Researcher: The target is a RidA family protein from Stutzerimonas nitrititolerans: MDGVPVVLGRRSLPSAGADRHQRLPARIAGQGGETADGWLSALFCEQVRQALKNLCTAIEAVGGSPQQIAKLTVLIVDHSEARLQVFGEELVHALGRGPKPACTLIPVPRLALDGMLFEVEAVVLLDEV

The starting nanobody, numbered sequentially along its chain, is: QVQLQESGGGLVQPGGSLRLSCAASGRTSSDSSMGWFRQAPGKGREFVASITGRGGAADYTDSVKGRFTISRDNAKNTMYLQMNNLKPEDTATYYCARADETLKYGPGEGRYHWGQGTQVTVSS

Predicted complex (target, then binder):
């Protein structure tokens, strides 16, 4: 494993705590607001709600939990401050009121499918087995 | 079951105002998102506005931003759409919808309870 021993630039913060616990990053593919049977709501808020449910399901499938999310990236079609508020409300519902992970929000002209308005991907830090 | 009734439609001149109401009865949740859709003759049903259940954040289609305001009164279990500066292109049947994730494919599109619709006609 090629380590860089010098501290040039800030690529990451050091691990906290007294134990030597290492966390394993897992990248969770972008989730749209489709239900399991493929239906996609016309309402932005419902797509956000479903996408966050899908994200949590995908995280749990790899042995993680939503509290282990280190980073979110969200893509929003026709972004506005109103849509920012909708996203914030749905995120609190999905993750609770505690500190939220770092999040980058990217306005986009469209997503992969007609009618898609929202997509979210995550990096989670899994505990070692 | 959830029943939705729209009211407040009518005939109005361009530049006028109307306020639509959508009253819900039956089992409802304050967490439910709600919205308004409209359908002009010969066209598909299109999104107009939505409001979240928890914090009341609103979203609008571009053509109504600045003219329409969606709101909800959870104590009365009612959603409103205040429509100002109405234009002929706003002429449509307006439907309220309430999200319910327990529905699979109910009436209308997907996971919604739908009202019966109320007509809005903007004409001189």
């Amino acid at each position: 494993m090629d380590g860089v021993p010098v501290v040039l630039g800030r690529r990451s913060l050091p691990s906290a705590g007294a134990d030597r616990h290492q966390r394993l990053p897992a990248r969770i593919a972008g989730q749209g607001g489709e239900t399991a049977d493929g239906w996609l709501s016309a309402l932005f808020c419902e797509q956000v709600r479903q996408a966050l449910k899908n994200l949590c399901t995908a995280i749990e499938a790899v042995g993680g939990s939503p509290q282990q999310i280190a980073k979110l990236t969200v893509l929003i079609v026709d972004h506005s401050e109103a849509r920012l508020q909708v996203f914030g409300e749905e995120l609190v519902h999905a993750l609770g009121r505690g500190p939220k992970p770092a999040c980058t929000l990217i306005p986009v002209p469209r997503l992969a499918l007609d009618g898609m308005l929202f997509e979210v991907e995550a990096v989670v830090l899994l505990d070692e087995v | 079951q959830v029943q939705l009734q729209e009211s407040g439609g009518g005939l109005v001149q361009p530049g006028g105002s109307l306020r639509l109401s959508c009253a819900a009865s039956g089992r409802t949740s304050s967490d439910s998102s709600m919205g308004w859709f409209r359908q002009a003759p010969g066209k598909g049903r299109e999104f107009v506005a939505s409001i979240t259940g928890r914090g009341g954040a609103a979203d609008y289609t571009d053509s109504v931003k600045g003219r329409f305001t969606i709101s909800r009164d959870n104590a009365k279990n009612t959603m409103y759409l205040q429509m100002n500066n109405l234009k002929p292109e706003d002429t449509a049947t307006y439907y309220c919808a309430r999200a319910d994730e327990t529905l699979k494919y109910g009436p209308g599109e997907g996971r919604y309870h739908w009202g019966q619709g109320t007509q809005v006609t903007v004409s001189s």

Modeller: Every structure and binding effect described here is computed rather than measured.

Researcher: What does A57Y do in the binder's CDR2?

Modeller: Predicted binding is essentially unchanged. Tyrosine rests against target Q85 and V86 as alanine does, but loses the packing and backbone hydrogen bond with target E89. Binder R54 now meets E89, perhaps compensating. The starting design remains the reference, the best so far, on which each round builds.

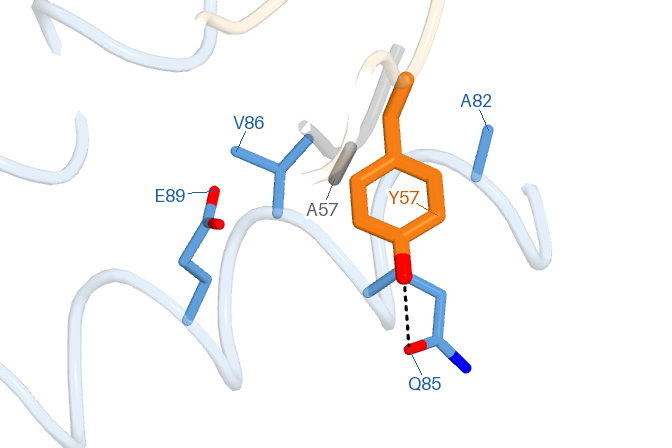
A57Y, with the old side chain gray, the new one orange, and target A82, Q85, V86 and E89 blue. Only one of the repeated predictions is pictured each time, with dashes for its possible hydrogen bonds; only those that persist from model to model count as bonds in the text.

Researcher: And G55V/G56R, in the same loop?

Modeller: The pair comes out behind in the prediction. Originally, the G55 backbone hydrogen-bonds to target E89, which G56 only grazes. The variant cannot be placed reliably. This turn may need glycine's flexibility, though either substitution could be responsible.

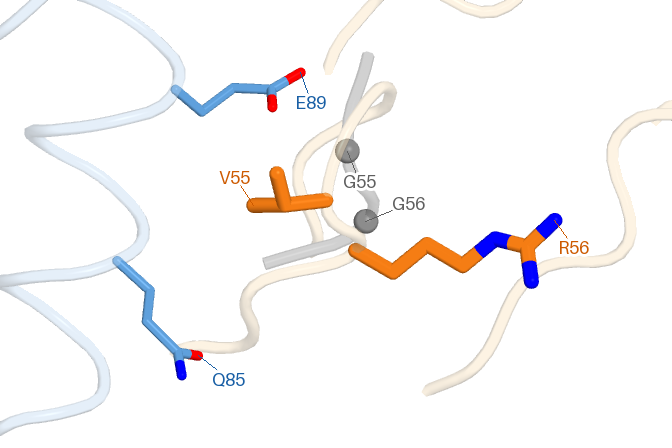
G55V/G56R with target Q85 and E89.

Researcher: What about S32G in CDR1?

Modeller: Predicted affinity stays about level. Serine's marginal contact with target R49 disappears, while binder R111 gains contact with target T35. The serine seems to contribute little.

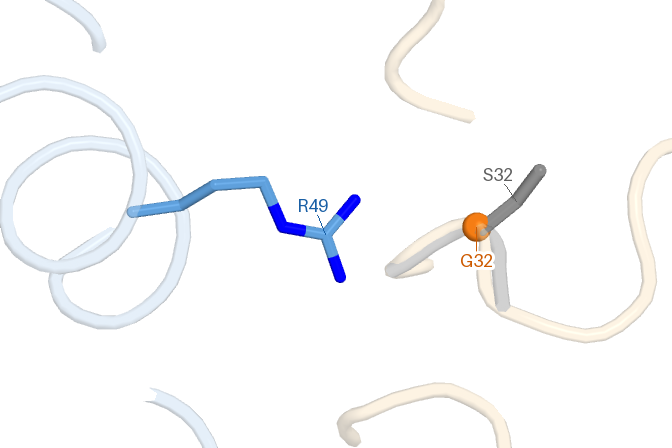
S32G with target R49.

Researcher: Next door, how does S33R fare?

Modeller: Predicted binding is reduced. Serine sits against target E46 and hydrogen-bonds to it, whereas the arginine variant has no dependable pose. Its charge complements glutamate, but there is probably too little room.

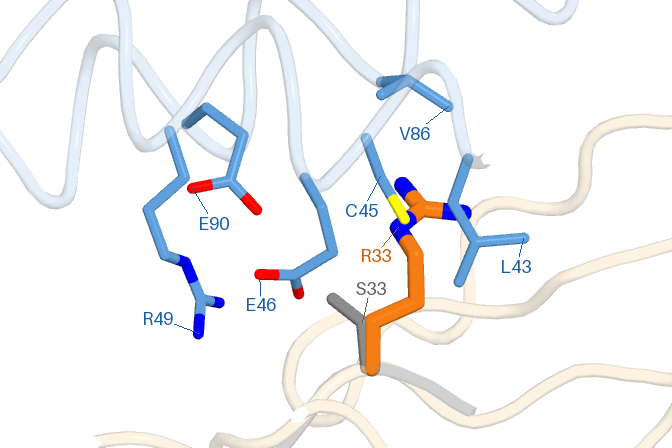
S33R overlaid on the reference pose, with target residues including L43, E46 and R49.

Researcher: What happens with G110F in CDR3?

Modeller: It is expected to be a weaker binder. Glycine just brushes target W39. Phenylalanine could in principle stack with tryptophan, but no convincing complex emerges, so the loop may not accommodate a ring.

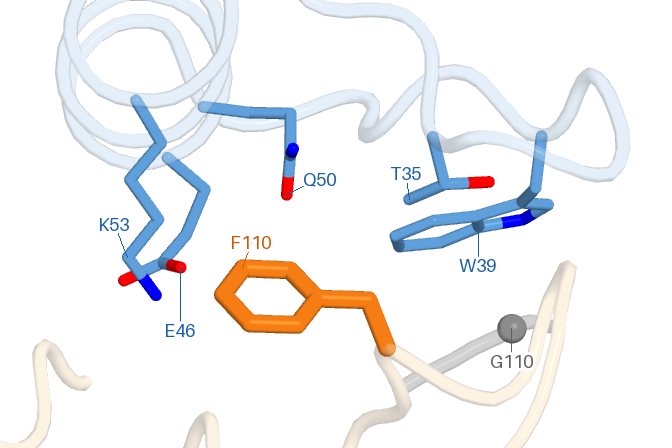
G110F overlaid on the reference pose, with target residues including T35, W39 and E46.

Researcher: Back in CDR2, what about S50R?

Modeller: Predicted affinity decreases. Serine lies against target L43, and with arginine the binder's placement becomes uncertain. A long, charged side chain plausibly fits poorly beside that leucine.

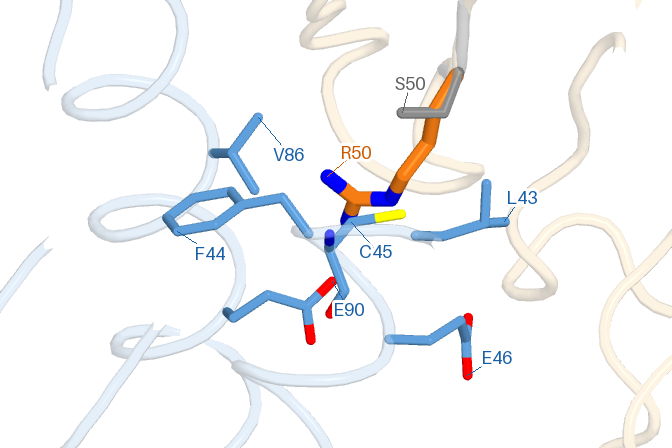
S50R overlaid on the reference pose, with target residues including L43, F44 and E46.

Researcher: And G110L in CDR3?

Modeller: This falls behind in the prediction too. Glycine's light touch on target W39 gives way to an unresolved binding mode, as with phenylalanine. That suggests a need for small size or glycine's backbone freedom.

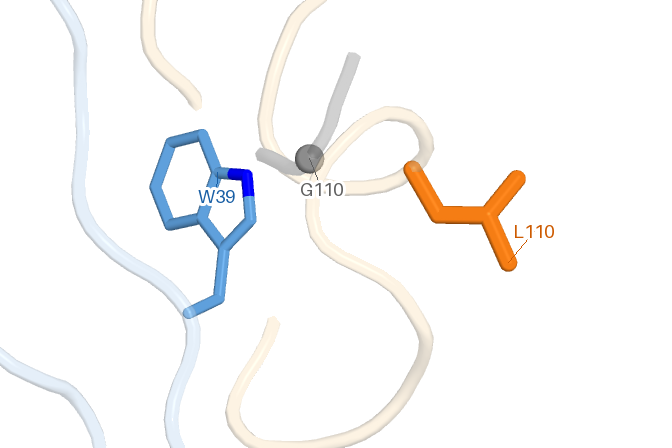
G110L overlaid on the reference pose, with target W39.

Researcher: How does the CDR3 pair A99H/R111K do?

Modeller: Predicted binding is improved, and this becomes the reference. Alanine simply rests against target E46; histidine also hydrogen-bonds to it and reaches target W39. Lysine keeps arginine's salt bridge to target D37 and contact with W39, adding T35. Elsewhere, binder Y112 gains a hydrogen bond to the target's A42 backbone, and binder R54 loses its bond to target H93. A polar ring seems suited to lying between glutamate and tryptophan, but neither substitution can take sole credit.

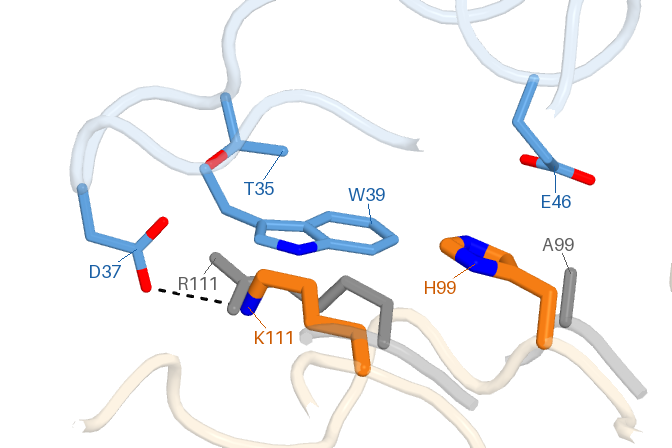
A99H/R111K with target T35, D37, W39 and E46.

Researcher: What does H99L do from there?

Modeller: It reduces predicted binding. Histidine engages target W39 and E46, while leucine yields no trustworthy pose. Alanine has a defined pose without the hydrogen bond, so leucine's branched, nonpolar bulk beside E46 may be part of the problem.

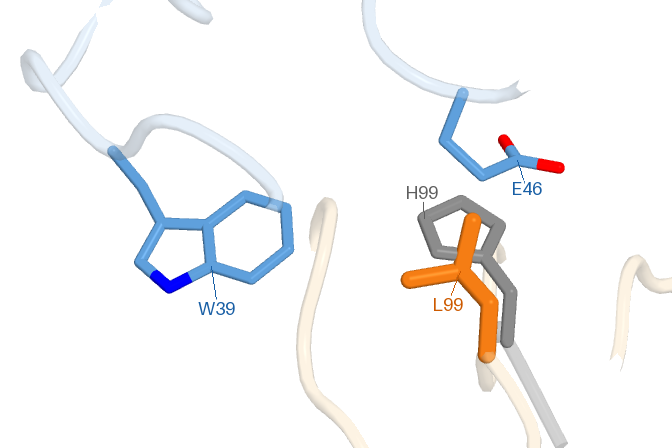
H99L with target W39 and E46.

Researcher: And G110S/K111R, further along CDR3?

Modeller: The variant is expected to bind more weakly. Serine loses glycine's faint contact with target W39. Arginine retains target D37 and W39 but not T35. Binder E101 gains a salt bridge to target R49, yet binder Y105 leaves W39 and binder Y112 loses its bond to the target's A42 backbone. The loop may shift, through either substitution.

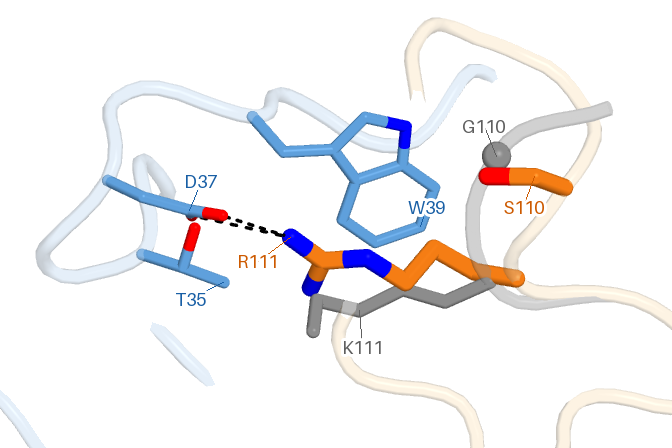
G110S/K111R with target T35, D37 and W39.

Researcher: What about Y105H in that loop?

Modeller: Predicted affinity drops. Tyrosine lies along target D37, G38 and W39, with its backbone hydrogen-bonded to D37. Histidine loses that bond and the G38 contact, perhaps because a smaller ring covers this target loop less well.

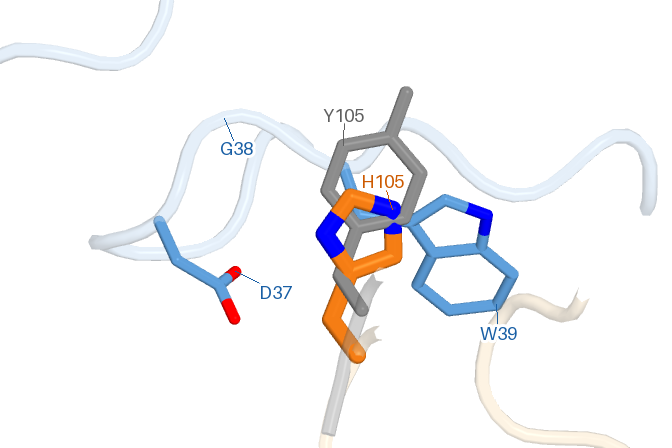
Y105H with target D37, G38 and W39.

Researcher: Also in CDR3, how does Y112D fare?

Modeller: It comes out far ahead in the prediction and becomes the reference. Aspartate preserves tyrosine's hydrogen bonds to target S41 and the A42 backbone, still touches W39, and nestles against S41 instead of L43. A compact carboxylate may be a better acceptor here.

The wider interface also adjusts. Binder S33 gains a backbone hydrogen bond to target E46, and binder D59 reaches target A82. However, binder F47 and S50 leave L43, binder T52 loses its bond to target E89, and binder E101 approaches the similarly charged E46. These mixed changes don't fully explain so large a gain.

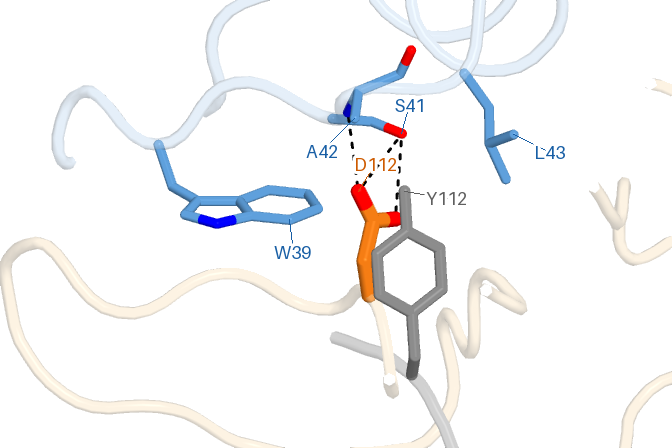
Y112D with target W39, S41, A42 and L43.

Researcher: What does D59I do in CDR2?

Modeller: Predicted affinity increases, making this the reference. Aspartate touches target A82 and forms a salt bridge with R83. Isoleucine gives up the bridge but fits against target F44, A82, R83 and V86. Covering this largely nonpolar patch apparently outweighs the charge pair. The backbone of binder G108 also gains a hydrogen bond to target K53.

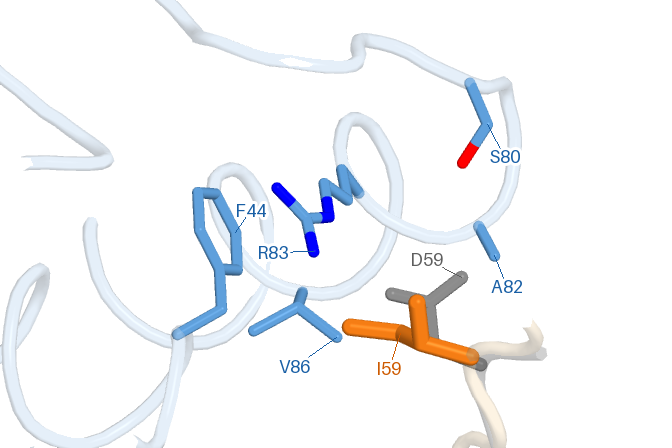
D59I with target F44, S80, A82, R83 and V86.

Researcher: And E101R/K104R in CDR3?

Modeller: Predicted binding is about the same. Position 101 trades a like-charge neighbour, target E46, for another, target R49. Neither residue at 104 holds a lasting contact, and binder G108 loses its bond to target K53.

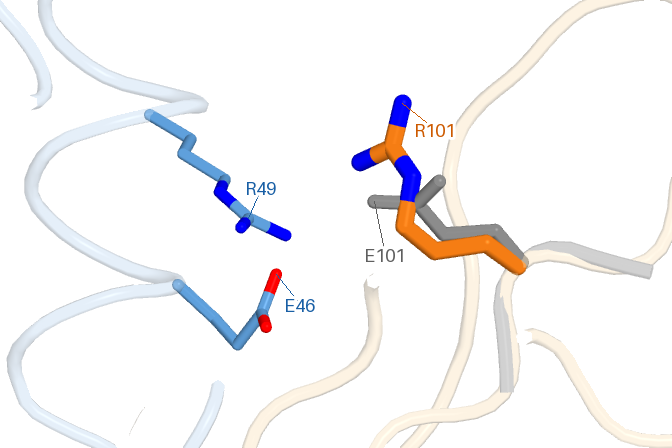
E101R with target E46 and R49.

Researcher: What about E101R alone?

Modeller: It roughly ties with the reference in the prediction. Arginine replaces the repulsion from target E46 with a salt bridge, and binder D31 gains one with target R49. Arginine's own closeness to R49 may offset these gains.

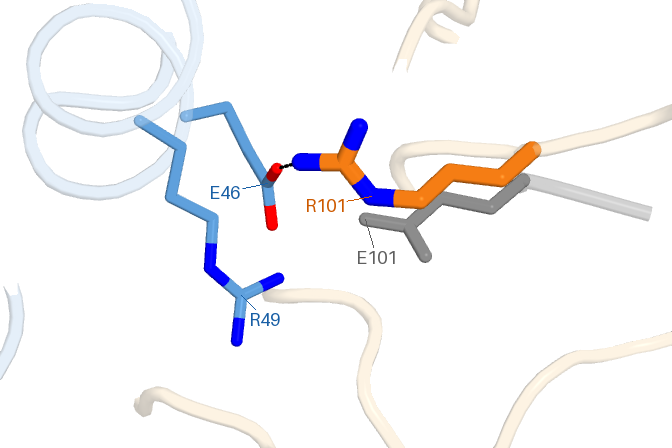
E101R beside target E46 and R49.

Researcher: How does K104R/Y105G do in the same loop?

Modeller: Predicted affinity hardly moves. Previously unengaged, position 104 now pairs with target E46 but nears the positive R49. Y105 only skims target D37 in this reference, so losing that contact may cost little. Binder E109 gains a salt bridge to target K53 as binder G108 releases it, and binder H99 and D112 leave target W39. The reference stands.

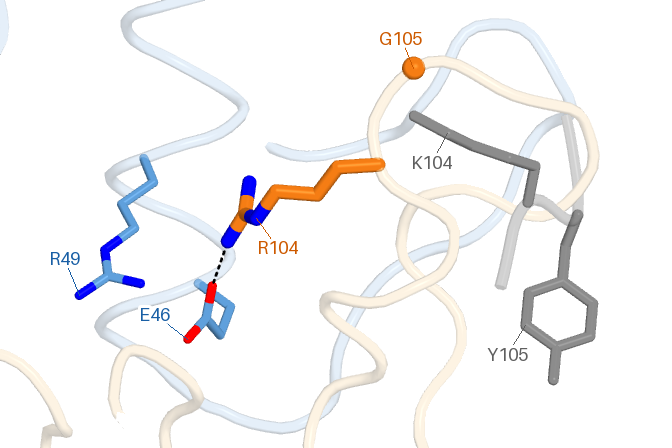
K104R/Y105G with target E46 and R49, the old binder overlaid on the new pose.

Researcher: What about S32D/K111Y, spanning CDR1 and CDR3?

Modeller: Predicted binding is sharply reduced. In the reference, S32 grazes target E46 and R49, and K111 leans on target W39. The variant has no reliable placement. Aspartate might repel E46, or tyrosine might crowd W39, but this round cannot separate them.

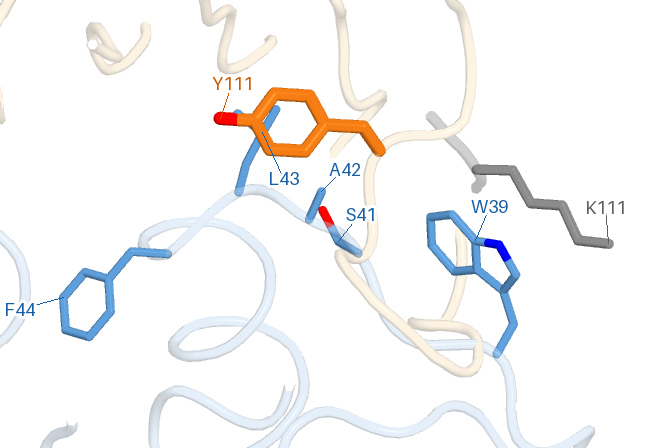
K111Y overlaid on the reference pose, with target residues including W39, S41 and L43.

Researcher: And E109D/D112Q in CDR3?

Modeller: A weaker binder is expected. E109 contacts target T35 and hydrogen-bonds to the A36 backbone, while the shorter aspartate scarcely reaches T35. Glutamine at 112 keeps the hydrogen bonds to target S41 and A42, and lies against W39, A42 and L43. Binder G108 loses its bond to target K53. Lost reach at 109 or lost charge at 112 could be responsible.

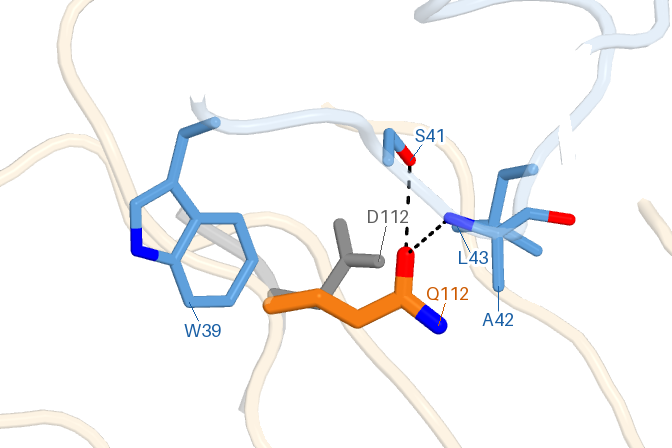
D112Q with target W39, S41, A42 and L43.

Researcher: Which design is best overall?

Modeller: The one carrying D59I/A99H/R111K/Y112D, which is far ahead of the start in the prediction and has a confidently modelled interface: QVQLQESGGGLVQPGGSLRLSCAASGRTSSDSSMGWFRQAPGKGREFVASITGRGGAAIYTDSVKGRFTISRDNAKNTMYLQMNNLKPEDTATYYCARHDETLKYGPGEGKDHWGQGTQVTVSS

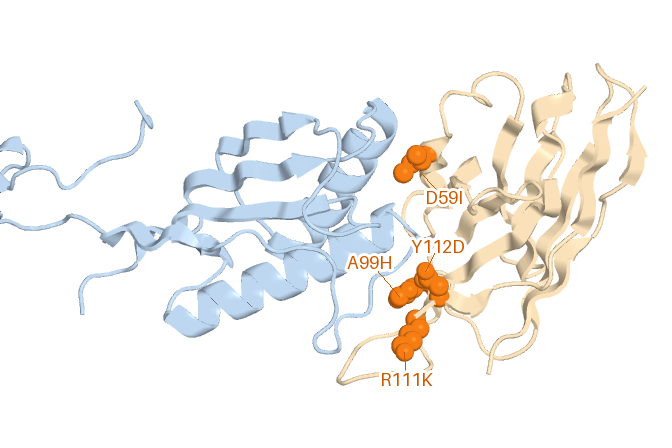
The final complex, with the target pale blue, the binder pale orange and side chains differing from the start as orange spheres.

Researcher: So what does this target want from a binder?

Modeller: Most clearly, the predictions favor a compact hydrogen-bond acceptor, aspartate, at binder position 112 beside target S41 and A42, and a hydrophobic side chain at 59 against target F44, A82 and V86. They also favor histidine at 99 together with lysine at 111, both touching target W39, with histidine also meeting E46. Binder F37 and W114 add framework contacts around target A42, binder T52 covers target C45 and V86, and binder E109 reaches the target's A36 backbone.

They favor keeping binder positions 33 and 50 small and retaining glycine at 55, 56 and 110, although the evidence for 55 and 56 comes only from a pair. They disfavor leucine at 99 and the S32D/K111Y combination, and show no benefit from arginine at 101 or 104, where attraction to target E46 comes with closeness to target R49.